# Designing a minibinder against a DUF309 protein

The target is a DUF309 domain-containing protein from Sulfurospirillum, possibly a single domain of it. Its binding site is mostly helical, with a hydrophobic patch bordered by polar and charged side chains, many of them lysines.

Target sequence: MKAIEHFLEVVSKDEFVEGHEVLEEEWKRLKHTPMFENEAKILKGLINASTALALACKGKKEGAIRVWQTYEKYAPLIQITPSESQALYQKAQKLLAQKYTLYM

The binder has 92 residues and meets this site mainly through helix 5.

Starting design: SAEEILERIVRRSPNPDKVVEYAILAAFGDESDEEQERLIREGRAYLKQSAKGFAKTIIAKMEKKDDDDDIDLYLAYVEILASILDEAEAAS

All structures and outcomes here are computed by a structural model, so they are plausible but untested by experiment. Each trial edits the best design so far, the incumbent, and its edits carry forward only if the variant replaces it.

## The lysine rim

Trial 1 makes the edit E87W, where binder Glu87 forms a salt bridge with target Lys58. As a result, much predicted affinity is lost. The variant cannot be placed reliably on the target, perhaps because a bulky, neutral indole cannot replace the charge pair.

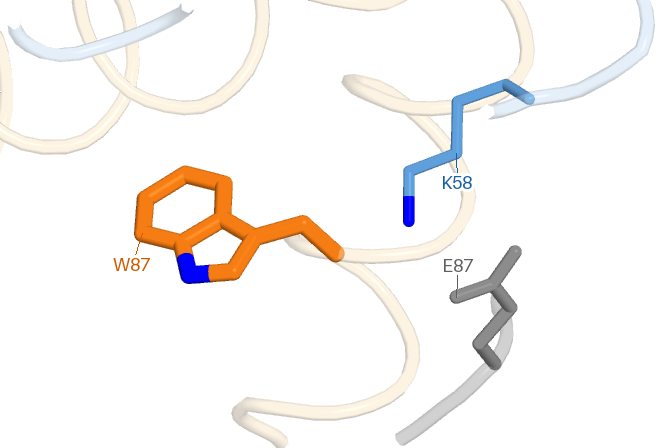
E87W beside target Lys58, overlaid on the earlier pose, with the old side chain gray, the new one orange and target residues blue. Dashes in these pictures mark polar contacts in a single prediction; the text follows the consensus of the predictions, so the two can differ.

Trial 2 tries E87R at the same salt bridge. The predicted effect on binding is strongly unfavorable. Arg87 finds no lasting partner and the binder shifts. Both substitutions suggest that target Lys58 needs a negative charge opposite it.

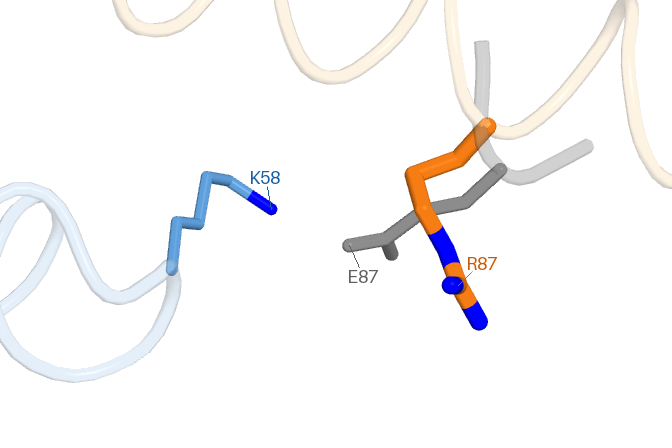
E87R beside target Lys58.

Trial 3, E79Y, replaces a glutamate that lies against target Lys60 and pairs with its charge. Modelled binding worsens sharply. No dependable pose emerges, so we can only suspect that the ring fits poorly or that the acid is missed.

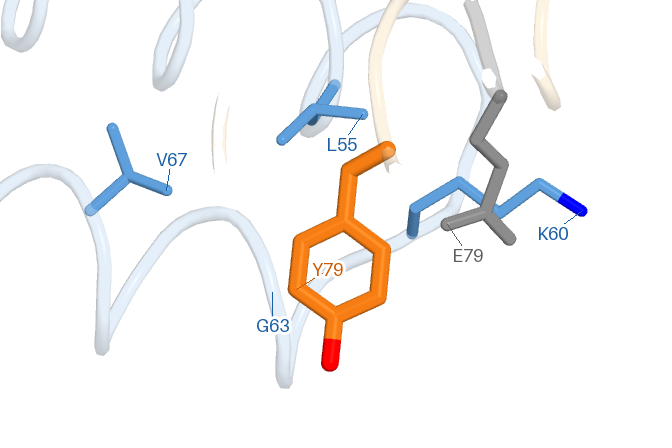
E79Y with target Leu55, Lys60, Gly63 and Val67.

## Around the hydrophobic patch

Trial 4, A76G, removes a methyl group that rests on target Leu55. The result is a large gain in predicted affinity, and this variant becomes the incumbent. Gly76 only grazes target Thr51 and Leu55. Binder Asp66 and Asp70 gain salt bridges to target Lys31, and binder Ala26 gains a backbone hydrogen bond to target Lys28, while Glu79 loses its bridge to target Lys60. Glycine usually costs helix stability, but here the space it frees may let the binder seat better.

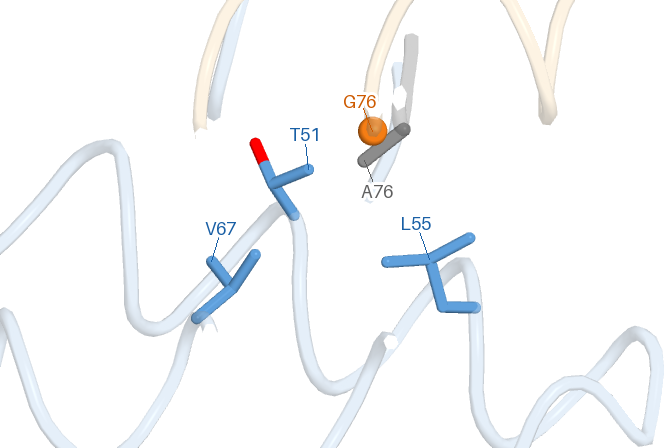
A76G with target Thr51, Leu55 and Val67.

Trial 5 combines D30T, I80Y and I84H. Binder Asp30 touches target Lys28, Ile80 sits on target Thr51, Ala54 and Leu55, and Ile84 brushes target Val17 and Lys58. The computed effect is strongly unfavorable, leaving no reliable pose. Tyrosine may be too large for the patch, but the edits cannot be judged separately.

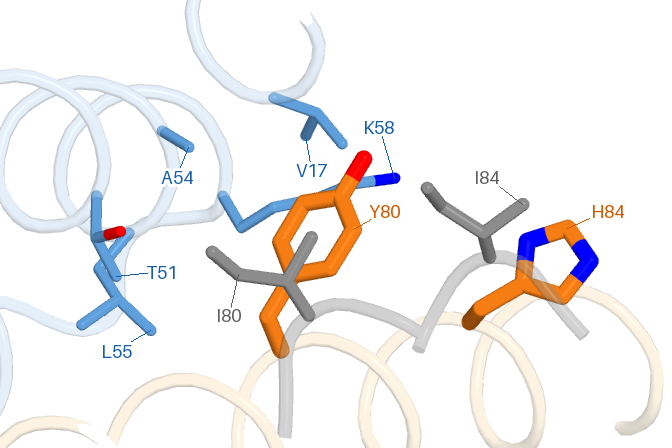
I80Y and I84H with target Val17, Thr51, Ala54, Leu55 and Lys58.

Trial 6, I84E, changes only the isoleucine that brushes target Val17 and Lys58. Predicted binding is much worse. Glu84 does form a salt bridge with Lys58, and binder Asp72 another with target Arg66, but contacts with target Trp27, Lys28 and Lys31 are lost. The new charge pairs may come at the expense of the fit elsewhere.

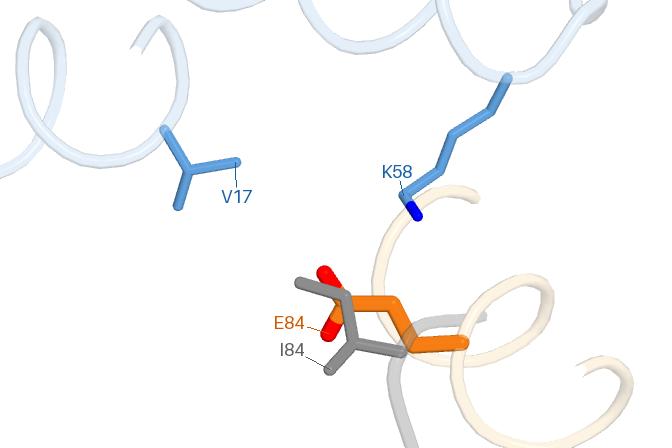
I84E with target Val17 and Lys58.

Trial 7, L73N, replaces a leucine nestled among target His20, Trp27, Ile47, Asn48 and Thr51. With this edit, expected affinity falls steeply. Asn73 hydrogen-bonds to His20 and Thr51 but no longer reaches Trp27 or Ile47. Those bonds probably fail to repay the lost hydrophobic packing and the cost of stripping water from an amide.

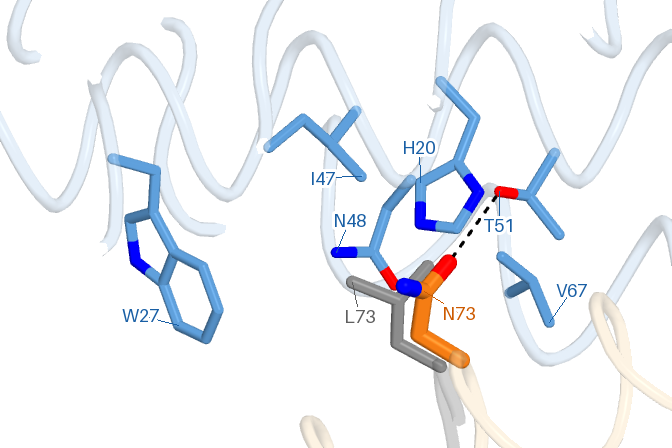
L73N among target His20, Trp27, Ile47, Asn48 and Thr51.

## The supporting helices and flanking loop

Trial 8 combines G43A, A45R and L85I, in binder helices 3 and 5, none at a position in regular contact with the target. The predicted effect is strongly unfavorable. The new residues also stay off the interface, yet the backbone bond to target Lys28 disappears, as does the bridge from binder Asp69 to target Lys44. The cause is presumably indirect.

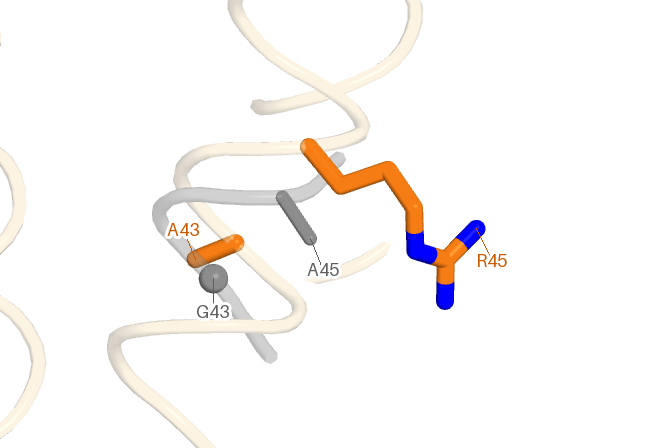
G43A and A45R, with no target residue near enough to draw.

Trial 9, L25R, alters a helix 2 leucine that has no consistent target partner. Modelled binding holds about steady, and the incumbent stays. Arg25 has no partner either, which may explain the tolerance, although bonds to target Lys28 and Lys31 drop out elsewhere.

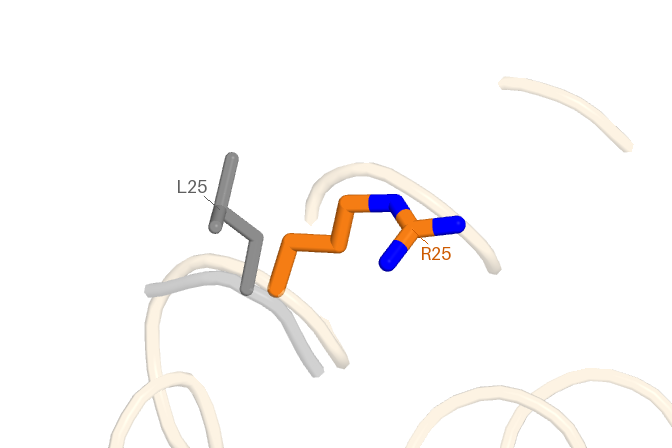
L25R, with no target residue within drawing range.

Trial 10 makes A26D, D30Y and S83Q. Binder Ala26 has the backbone bond to target Lys28, Asp30 leans on that same lysine, and Ser83 skims target Lys58. Together the edits cost much predicted affinity. The pose becomes uncertain, and no single edit can be blamed.

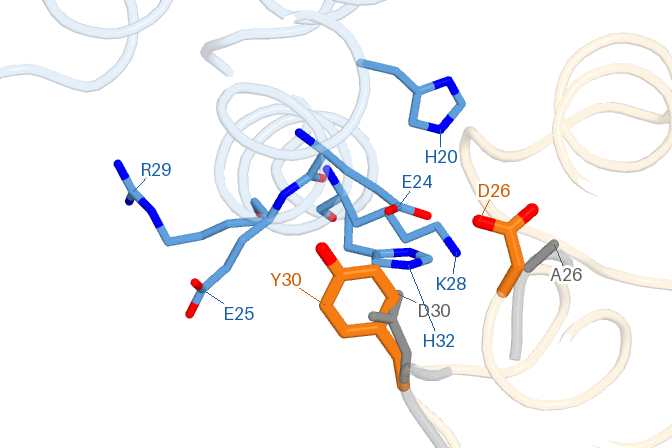
A26D and D30Y overlaid on the earlier pose, near target Glu24, Glu25, Lys28 and Arg29.

## The helix 5 face and its surroundings

Trial 11 combines D30S, Y77E and I80L. Binder Asp30 touches target Lys28, Ile80 covers the hydrophobic patch, and Tyr77 lies against target His20 and Glu21, hydrogen-bonding to the latter. The computed effect is strongly unfavorable, with no trustworthy pose. Repulsion between Glu77 and target Glu21 is one possible cause among several.

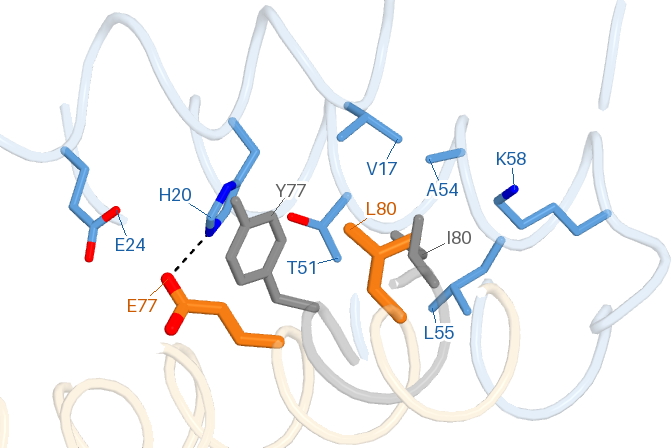
I80L and Y77E with target Val17, His20, Glu24, Ala54 and Leu55.

Trial 12 makes G29W, D69Q and I80V. Binder Gly29 has no stable contact, and Ile80 sits on the patch. Asp69 bridges to target Lys44 and Lys73, touches target Thr70 and hydrogen-bonds to target Tyr74. Predicted binding worsens greatly. Trp29 meets target Lys28 and Val80 keeps target Ala54 and Leu55, but Gln69 merely grazes Lys44. Losing the aspartate's network is a plausible cause, though not isolated here.

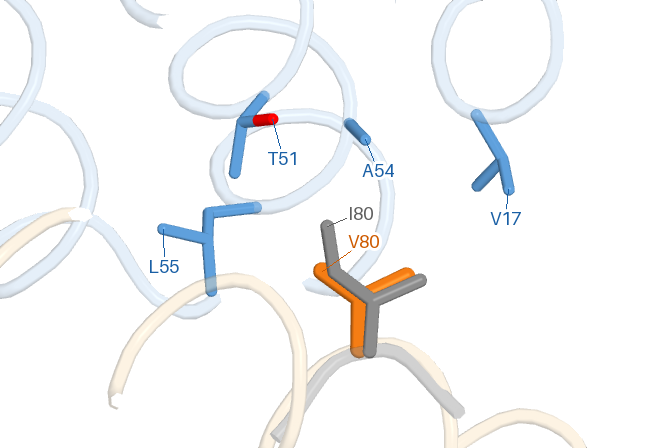
I80V with target Val17, Thr51, Ala54 and Leu55.

Trial 13 combines R12E, D72L and I80V. Binder Arg12 is off the interface, Asp72 lightly touches target Arg66 and Val67, and Ile80 again covers the patch. As a result, predicted affinity is gained, and all three edits join A76G in the incumbent. Glu12 has no target partner, Leu72 skims target Asn48 and Arg66, and Val80 packs against target Val17, Ala54 and Leu55. Among other shifts, binder Ile5 reaches target Arg66 and Asp30 bridges to target Lys28, while Asp69 loses its bridge to target Lys44. The credit belongs to the set, since I80V also appears in trial 12.

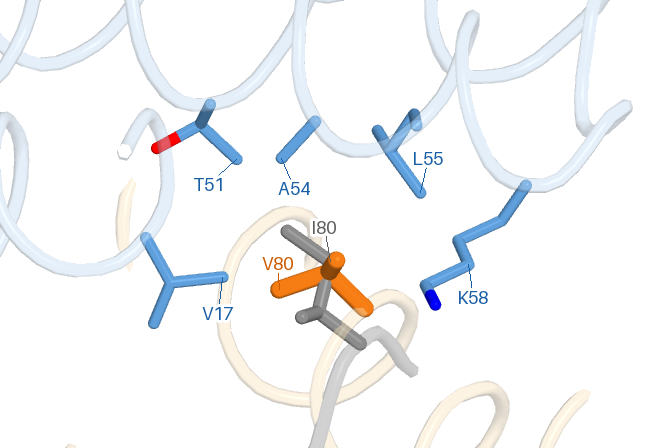
I80V with target Val17, Thr51, Ala54, Leu55 and Lys58.

Trial 14, S92Q, edits the binder's C-terminal residue, which makes no lasting target contact. The expected effect on binding is unfavorable. Gln92 makes none either, and the scattered contact changes elsewhere offer no clear explanation.

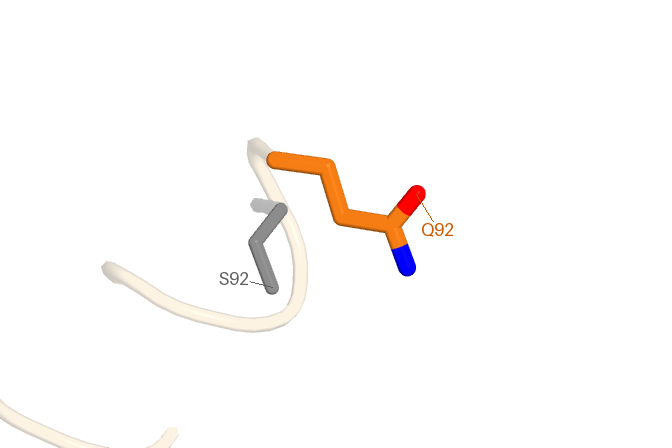
S92Q, with no target residue close enough to show.

Trial 15 makes P14L, E63R and E89L, in a loop, helix 4 and helix 5, all without persistent target contacts. Modelled binding is far worse. The new side chains gain no partners, and binder Tyr74 loses contact with target Lys28. Altered folding or a more positive charge near this lysine-rich site could matter, but the contacts do not settle it.

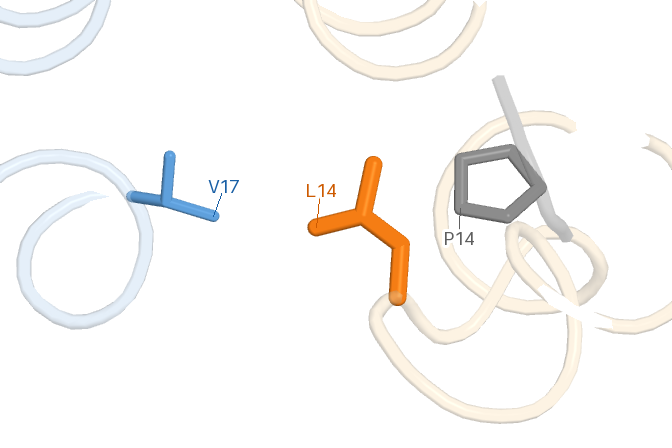
P14L near target Val17, with the old binder overlaid on the new pose.

Trial 16, S83Y, replaces a serine that now rests against target Lys58. Predicted affinity drops sharply as a result. Tyr83 hydrogen-bonds to the Lys58 backbone and packs against Lys58 and target Lys60, but distant contacts with target Lys28 and Lys44 are lost. The larger side chain may tilt the binder away from them.

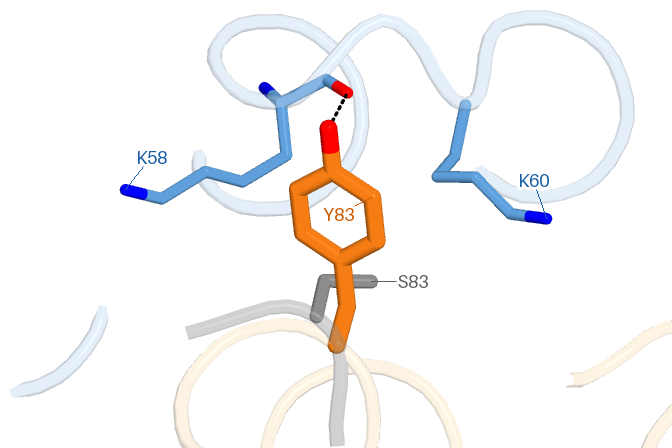
S83Y with target Lys58 and Lys60.

Trial 17, D69L, replaces the aspartate that bridges to target Lys73, touches target Thr70 and hydrogen-bonds to target Tyr74. The computed effect is strongly unfavorable, and the binder has no well-defined placement. Leucine can supply neither polar interaction, which suggests, in line with trial 12, that the carboxylate matters.

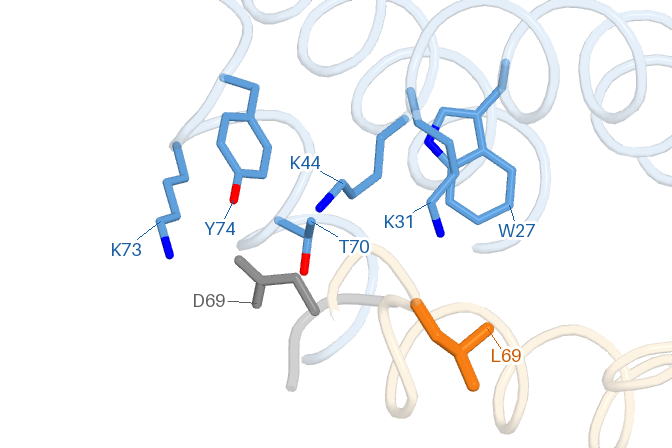
D69L overlaid on the earlier pose, near target Lys44, Thr70, Lys73 and Tyr74.

Trial 18, Y77K, replaces the tyrosine lying on target His20 and hydrogen-bonded to target Glu21. Predicted binding worsens. Lys77 keeps contact with His20 and forms salt bridges with target Glu21 and Glu24. A flexible lysine, even with a suitable charge, probably fills this surface less well than a rigid ring.

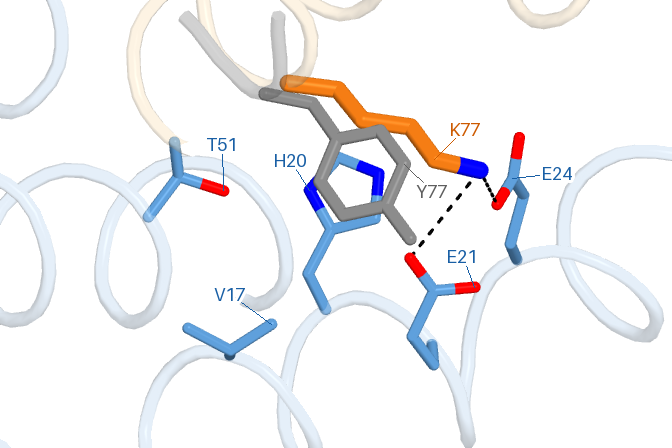
Y77K with target Val17, His20, Glu21, Glu24 and Thr51.

## The whole interface

The best design comes from trial 13 and carries R12E, D72L, A76G and I80V. Its interface is modelled with confidence, and its predicted binding is far better than that of the starting design.

Final design: SAEEILERIVRESPNPDKVVEYAILAAFGDESDEEQERLIREGRAYLKQSAKGFAKTIIAKMEKKDDDDDILLYLGYVEVLASILDEAEAAS

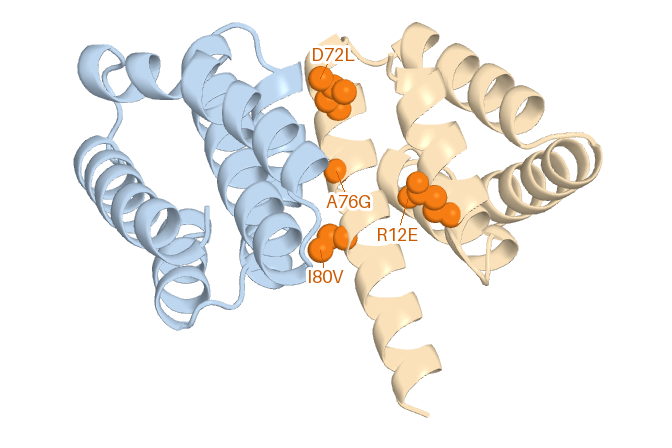
The final complex, with the target pale blue, the binder pale orange and side chains that differ from the start as orange spheres.

The predictions favor a helix with a hydrophobic center and acidic ends. In the center, binder Leu73 packs among target His20, Trp27 and Ile47, binder Tyr74 lies on target Trp27 and Lys28, and Tyr77 offers a ring and a hydroxyl to target His20 and Glu21. Glycine is preferred to alanine at position 76, and a branched aliphatic residue at 80 suits target Ala54 and Leu55.

At the ends, the favored side chains are carboxylates facing lysines. Single edits support this best for binder Asp69, opposite target Lys73, and Glu87, opposite target Lys58. Binder Asp30, Asp67, Asp70 and Glu79 add further salt bridges around the site.

The predictions argue against removing these acids, making position 73 polar, placing an acid at 84, or putting bulky rings at 79 or 83. They also discourage judging an edit by its own new bonds, because a local gain often comes with losses elsewhere in the interface.